Q: What is the target, and where does the binder sit?

A: It is a DUF6247 family protein from Streptomyces, possibly just one domain. The modelled site combines its N-terminal loop, helical surfaces and C-terminal tail.

Q: The target sequence is: MVAHAAGSDSAVPSMPERTPKAMRAAIAEDAPHLLSDFDAHWKRAIGDTYDVGPVSAFLARWWCEFGIARDPELDAHVTELQHRAAEATDIAEAKALLDEVAKIRYSMRDLEPGE

The starting binder, a nanobody, is: EVQLVESGGGLVQPGGSLRLSCAASGRTVLISTMGWFRQAPGQEREFVALIRWYVGPTDYSDSAKGRFTISRDNAKNTVYLQMNSLKPEDTGVYFCAARRRRRRGFDYWGQGTQVTVSS

This is the structural model for those sequences.
């Protein structure tokens, strides 16, 4: 068999468990540029309020942000779509590009821990 | 979980063209790479082409370079193989395959579509 089919070995880290502690650890290790915003959001939404009610929504957001950020090719693709949308002069084109970004972000919710 | 369905195979004369399609469904968020492989009777399955799902880099076997083009349509979760200048040695069953993130090999496979190139 010819070894030509090997494409790149994936270095994409797995999705963590869906807890604040596991998410923070994954972000710190594999997407540290998100960590400051993650911590600020936690502080504002949960820490300063003494309210755990928002934890589910917090995790849902950061799950999707990490799902993209952990994958350099996907992150580059989303960044390019956003860049093109910001430069588009046609409103319909800009909306279509941002809708594609939103569709990608939404699809991240289908990932499970370990994937 | 991920299902792949090929179509577009058939009988064609040498020098002719065919376009294969592979529709992906199910948990397609798992896919990082799609590819095409082929197998002639009595032969081992061989690589033809691959494409990264989001970024778009492609790769081809030596026998496919210059004649075949792999492409994708994100909106339809579909990849295509445009095959031009077909030769009798291109005859075989063509399989669509997908590789998941964090996996080294292709672990989702379609059922295959027959391509026959004969005069």

How are edits judged?

A: Structures and outcomes are all computed by prediction, with nothing measured. Each trial is compared with the parent sequence, the best design so far. Numbering runs sequentially along each chain, without an antibody scheme.

Q: How do the binder edits Leu30Arg and Arg99Tyr fare?

A: They underperform in silico by a wide margin. In the parent sequence, CDR1's Leu30 rests against target Glu115, and CDR3's Arg99 hydrogen-bonds to the backbone of target Ala6. The variant cannot be placed reliably, so its contacts are unknown.

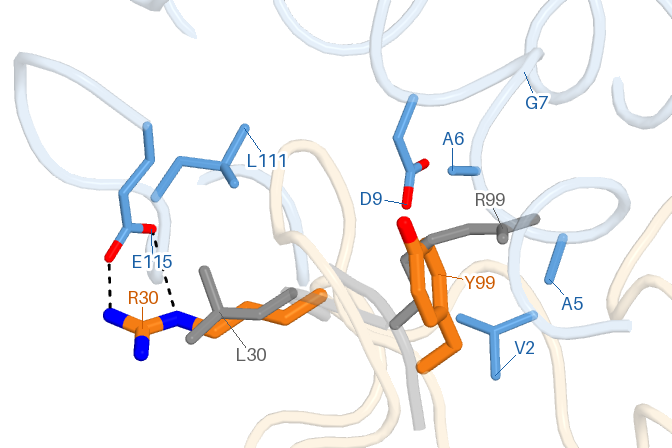
Leu30Arg and Arg99Tyr near target Glu115 and Ala6, with old side chains gray, new ones orange and target residues blue. Each close-up shows one of several predicted models, with close polar atoms joined by dashes; some don't hold up in repeat predictions, and the text doesn't count them.

Q: What about Leu30Asn with Asp59Asn?

A: The predicted effect is negative, and the pose is uncertain. Asp59, in CDR2, only grazes target His4. Asparagine at 30 may give up useful nonpolar surface, though either edit could be responsible.

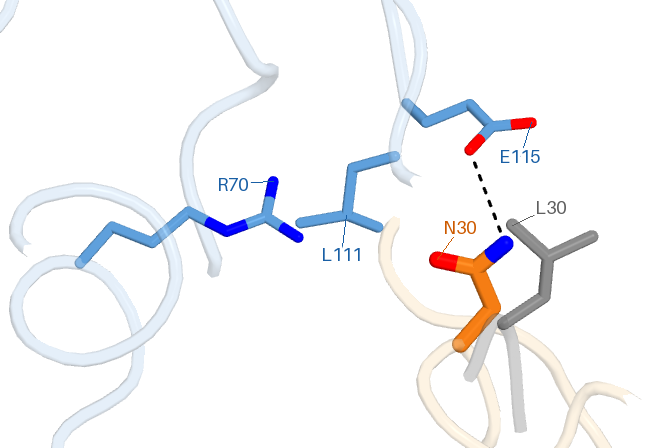
Leu30Asn with target Arg70, Leu111 and Glu115.

Q: And Asp59Thr with Arg99Tyr?

A: This pair underperforms in silico, again without a dependable pose. The drop is smaller than when Arg99Tyr accompanies Leu30Arg, suggesting that Leu30Arg is the costlier partner.

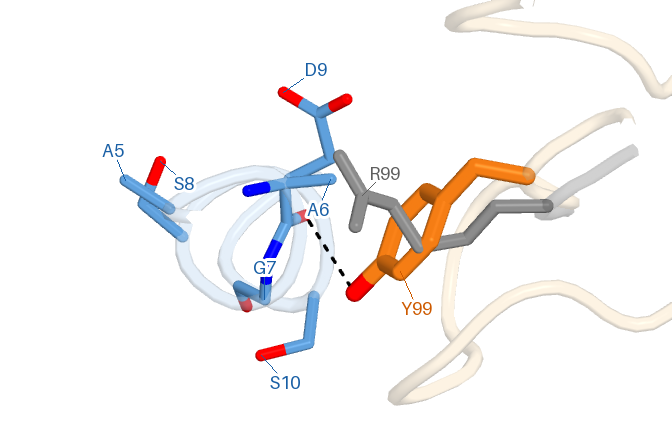
Arg99Tyr beside target Ala6, Gly7 and Asp9.

Q: What do Tyr54Arg and Asp59Glu do?

A: The predicted effect is neutral, so the parent sequence stays. CDR2's Tyr54 lies against target Leu74 and His77, whereas arginine makes a backbone hydrogen bond with His77. The longer Glu59 hydrogen-bonds to target His4, and the pose shifts, bringing binder Val55 against Leu74. These gains may offset the lost aromatic packing.

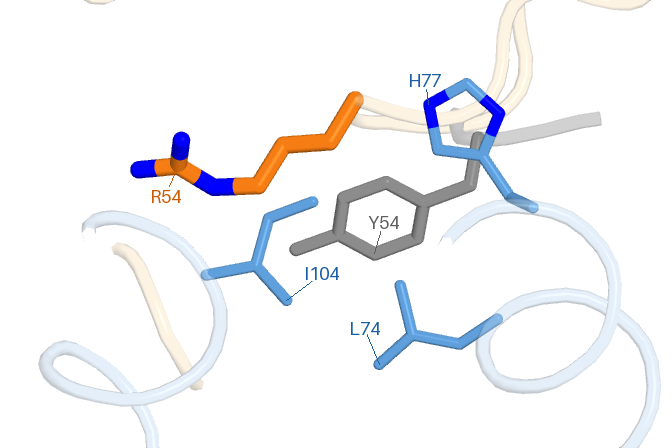
Tyr54Arg with target Leu74, His77 and Ile104.

Q: How about Val29Lys with Arg102Leu?

A: The predicted effect is strongly negative, with no trustworthy placement. CDR1's Val29 packs against target Leu111, a greasy neighbour that probably suits lysine poorly. CDR3's Arg102 touches target Ser14 and hydrogen-bonds to the backbone of target Val12, which a leucine side chain cannot do.

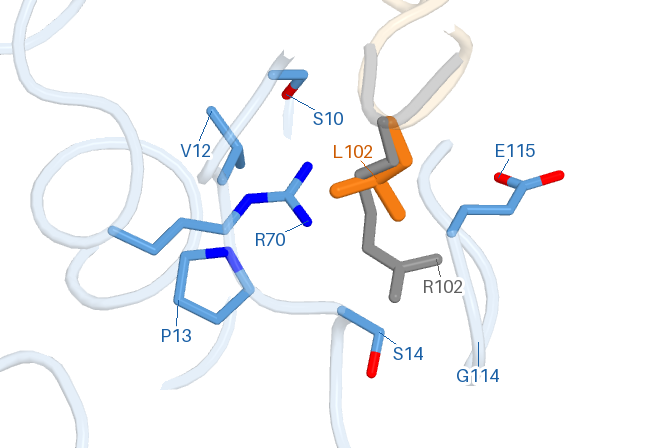
Arg102Leu, laid onto the earlier design's pose, near target Val12 and Ser14.

Q: What happens with Leu30Ala and Phe106Leu?

A: In silico they underperform, leaving the binding mode unresolved. Both shrink nonpolar side chains. CDR3's Phe106 only brushes target Ala5, so lost reach at 30 or weaker loop support at 106 could be the cause.

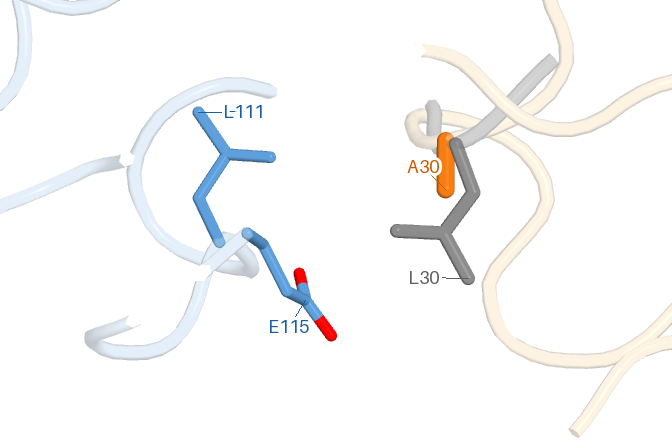
Leu30Ala with target Leu111 and Glu115.

Q: And Asp59Trp with Arg102Val?

A: Their predicted effect is negative, and no clear pose emerges. Valine lacks arginine's reach and donor groups for the target's Val12 backbone, while tryptophan adds bulk near target His4. The two effects cannot be separated.

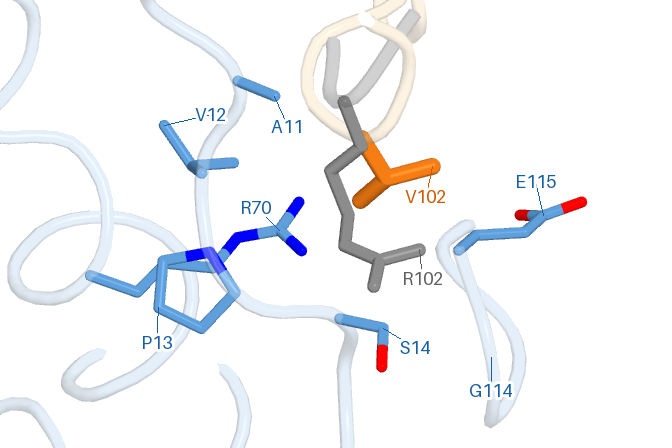
Arg102Val near target Val12, Pro13 and Ser14.

Q: What of Tyr54Glu with Arg99Leu?

A: The variant underperforms heavily in silico and has no reliable pose. Glutamate replaces the ring lying on target Leu74 and His77 and may be repelled by target Glu73. Leucine removes the side-chain donors near target Ala6.

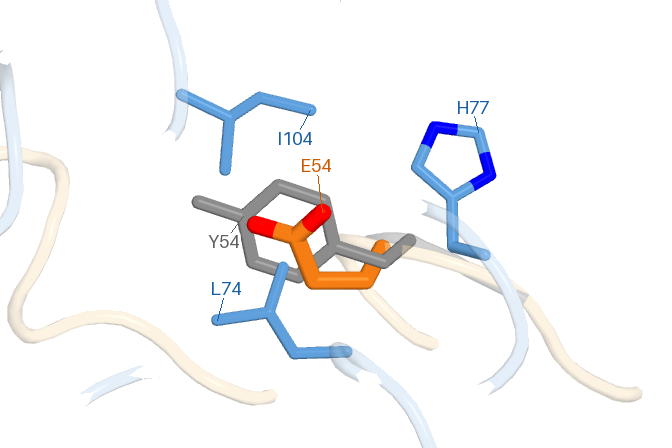
Tyr54Glu, laid onto the earlier design's pose, with target Leu74 and His77.

Q: How do Leu30Val and Arg99Met do?

A: Their predicted effect is negative, with the placement in doubt. Valine shortens the reach toward target Glu115. Methionine keeps much of arginine's length without its charge or hydrogen-bond donors, hinting that length alone is insufficient at 99.

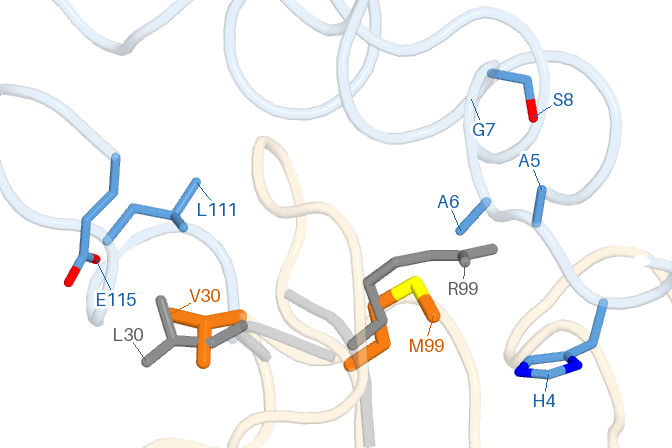
Leu30Val and Arg99Met near target Glu115, Ala6 and Gly7.

Q: What about Arg100Phe with Arg101Val?

A: They outperform in silico by a wide margin and enter the parent sequence. In CDR3, Arg100 has no stable contact, while Arg101 forms a salt bridge with target Asp71 but sits close to target Arg70. Phe100 just grazes target Asp9, Val101 brushes Arg70 and Asp71, and CDR2's Arg52 gains a salt bridge to Asp9. Relieving repulsion, both from Arg70 and within this arginine-rich loop, plausibly outweighs the lost bridge.

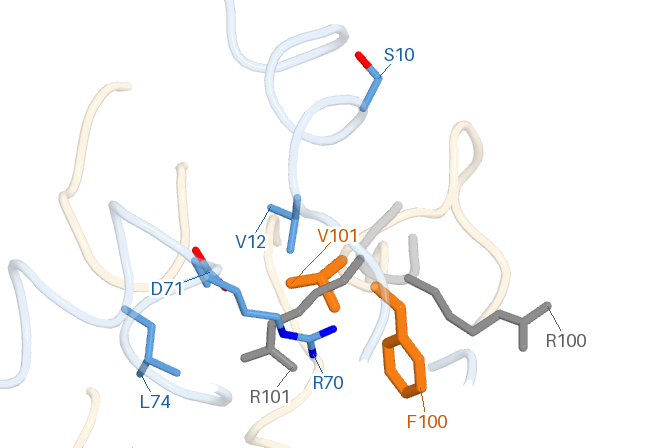
Arg100Phe and Arg101Val near target Val12, Arg70 and Asp71.

Q: What do Ser32Asn and Leu50Ile do to that parent sequence?

A: The predicted effect is negative. CDR1's Ser32 hydrogen-bonds to target Asp9, whereas asparagine merely skims target Asp71. Either residue at CDR2 position 50 touches target Ala5. The pose shifts, and Arg52 loses its Asp9 bridge while Tyr54 trades packing on target His77 for a backbone hydrogen bond. New packing by binder Val29 and Phe47 apparently does not compensate.

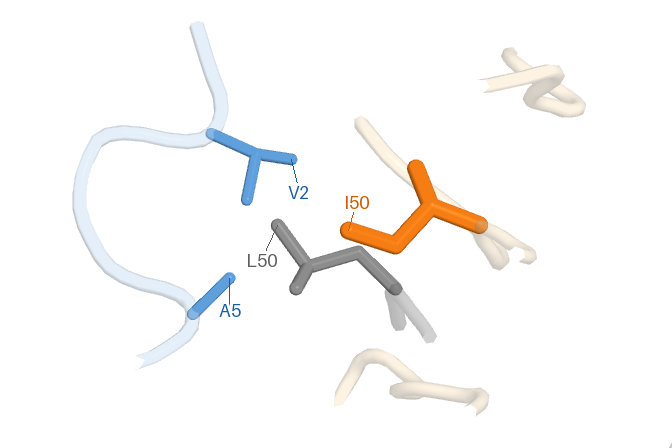
Leu50Ile with target Val2 and Ala5.

Q: And Arg52Asn with Arg99Lys?

A: These underperform sharply in silico, and the pose is indeterminate. In the parent sequence, Arg52 bridges target Asp9 and Glu73, and Arg99 also pairs with Asp9. Short, neutral asparagine can form neither bridge, although lysine may share the blame.

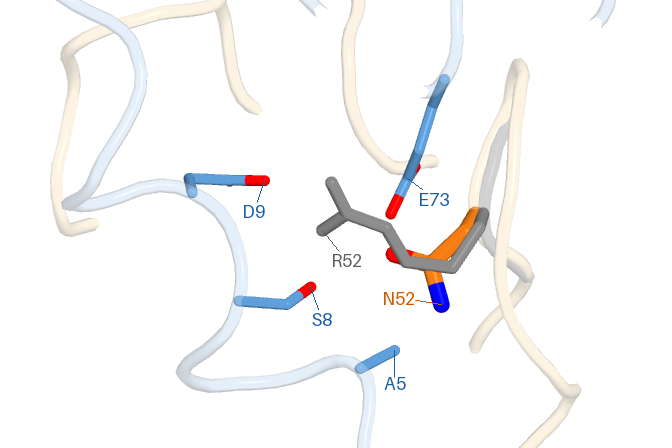
Arg52Asn, laid onto the earlier design's pose, with target Asp9 and Glu73.

Q: How about Val55Tyr with Val101Trp?

A: The predicted effect is large and negative. Val55 sits against target Glu73, and Val101 lightly touches target Arg70 and Asp71. Large rings may crowd these spots, but no credible pose is available to show it.

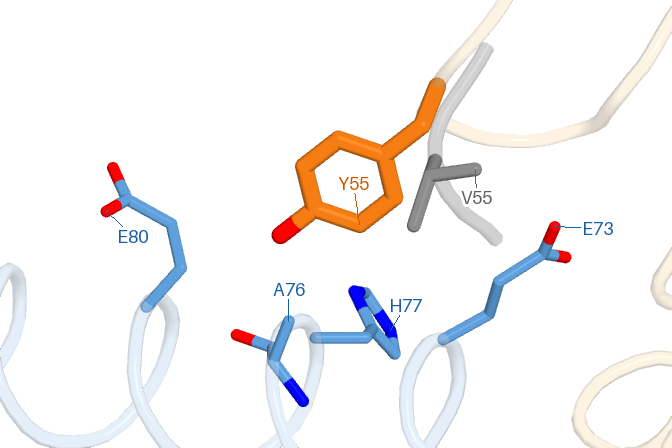
Val55Tyr with target Glu73, Ala76, His77 and Glu80.

Q: What happens with Ser32Lys and Thr33Val?

A: The pair outperforms in silico and is carried forward. Lys32 exchanges serine's hydrogen bond to target Asp9 for salt bridges with target Asp71 and Glu73. Its neighbour at 33 loses a faint Asp9 contact, and Val101 now packs against target Val12. A long, positive side chain reaching two acids is the likeliest explanation, though the edits are not tested apart.

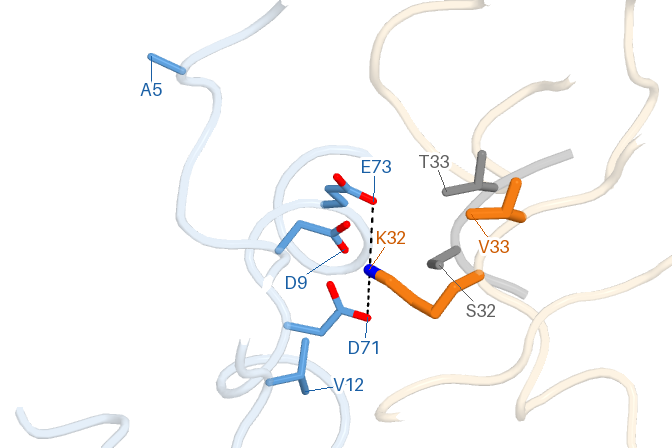
Ser32Lys and Thr33Val near target Asp9, Asp71 and Glu73.

Q: What of Tyr54Met with Pro57Phe?

A: In silico they underperform badly, with no settled pose. Tyr54 covers target Glu73, Leu74 and His77, a surface that flexible methionine may fill less well than a flat ring. Pro57 has no lasting contact, but replacing it could reshape CDR2.

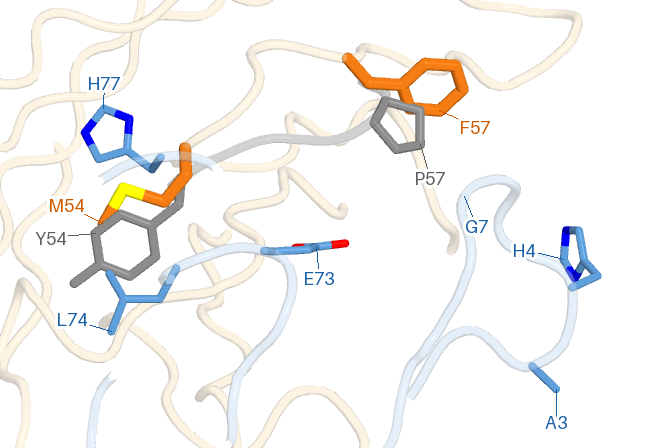
Tyr54Met and Pro57Phe with target His4, Glu73, Leu74 and His77.

Q: And Arg99Ser with Arg102Thr?

A: The predicted effect is strongly negative. Arg102 hydrogen-bonds to the target's Val12 backbone and packs against Val12, Ser14 and Glu115, while threonine only grazes Val12 and Glu115. The pose shifts, and framework Phe47 meets target His4. Neither residue at 99 holds a steady contact here, so the visible loss is at 102.

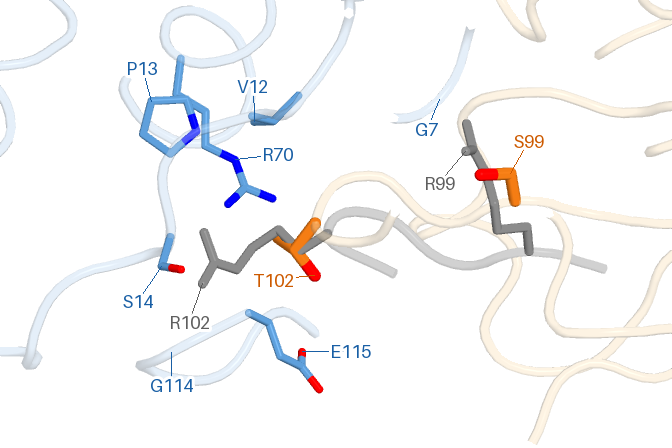
Arg99Ser and Arg102Thr near target Gly7, Val12, Ser14 and Glu115.

Q: How do Lys32Arg and Arg102Ser fare?

A: They underperform in silico. In a shifted pose, Arg32 keeps the bridge to target Asp71, loses the one to target Glu73 and approaches the like-charged target Arg70. Ser102 retains the hydrogen bond to target Val12 but loses arginine's packing. Both changes could contribute.

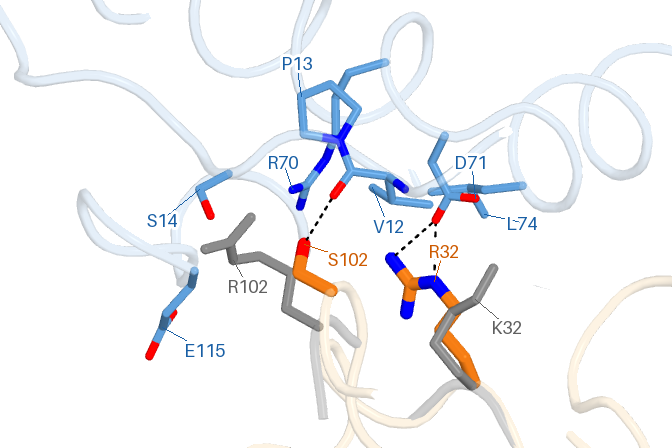
Lys32Arg and Arg102Ser with target Val12, Arg70 and Asp71.

Q: What about Leu30Phe with Pro57Leu?

A: The predicted effect is positive, and both join the parent sequence. Where Leu30 touches target Glu115, Phe30 lies against target Ser107, Met108 and Leu111, a largely nonpolar patch that plausibly suits a ring. The pose shifts, moving Val29 from Leu111 to target Ile104 and Leu50 onto target Ala6, although Val55 leaves target His77 and Arg102 nears target Arg70. Position 57 contacts nothing consistently before or after, so any contribution is probably indirect.

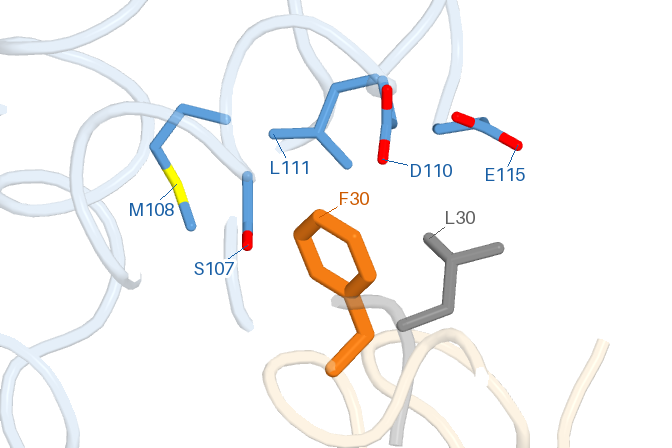
Leu30Phe with target Ser107, Met108, Leu111 and Glu115.

Q: And Phe30Tyr with Arg99Lys?

A: This variant underperforms greatly in silico. Tyr30 keeps target Leu111 but leaves Ser107 and Met108, hydrogen-bonding to target Glu115 and the Glu112 backbone. Val29 slips from target Ile104 back to Leu111, and binder Arg27 pairs with Glu112. Lys99 swaps arginine's hydrogen bond to the target's Gly7 backbone for a bridge to Asp9. The added polar contacts seem a poor trade for helix packing, but neither edit is isolated.

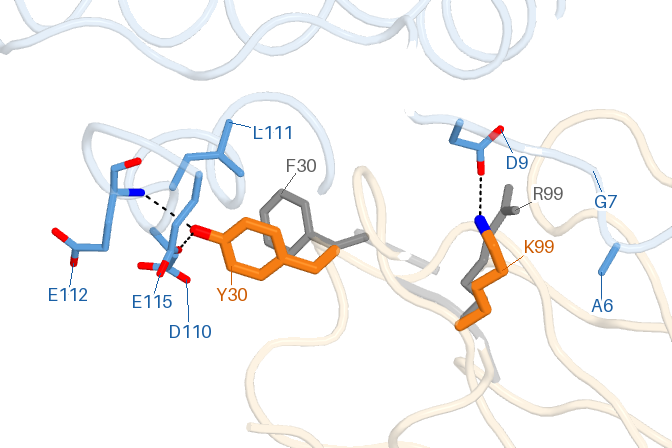
Phe30Tyr and Arg99Lys near target Gly7, Asp9, Leu111, Glu112 and Glu115.

Q: Which design is best overall?

A: The one carrying Leu30Phe, Ser32Lys, Thr33Val, Pro57Leu, Arg100Phe and Arg101Val. It far outperforms the start in silico, with a confidently predicted interface.

Its sequence is: EVQLVESGGGLVQPGGSLRLSCAASGRTVFIKVMGWFRQAPGQEREFVALIRWYVGLTDYSDSAKGRFTISRDNAKNTVYLQMNSLKPEDTGVYFCAARFVRRRGFDYWGQGTQVTVSS

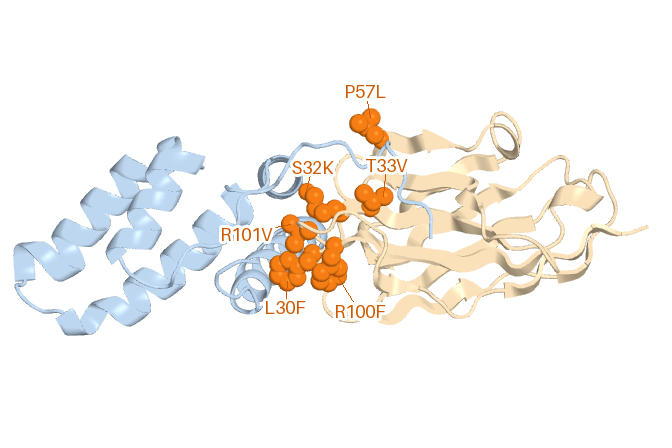
The final complex, with the target pale blue, the binder pale orange and side chains differing from the start as orange spheres.

Q: What does this target want from a binder?

A: Since every edit comes paired, the preferences are inferred. The predictions favor nonpolar Val29 and Phe30 against the target helix from Ile104 to Leu111, and a ring like Tyr54 over target Leu74 and His77. They favor positive side chains facing acids: Lys32 at target Asp71 and Glu73, Arg52 at Glu73, and Arg27 at Glu115. Along the target's N-terminal loop, they favor Arg99 and Arg102 for backbone hydrogen bonds, with compact Val101 against target Val12.

They disfavor small or polar residues at 30, replacing the arginines at 52, 99 or 102, enlarging both 55 and 101, and crowding extra positive charge near target Arg70.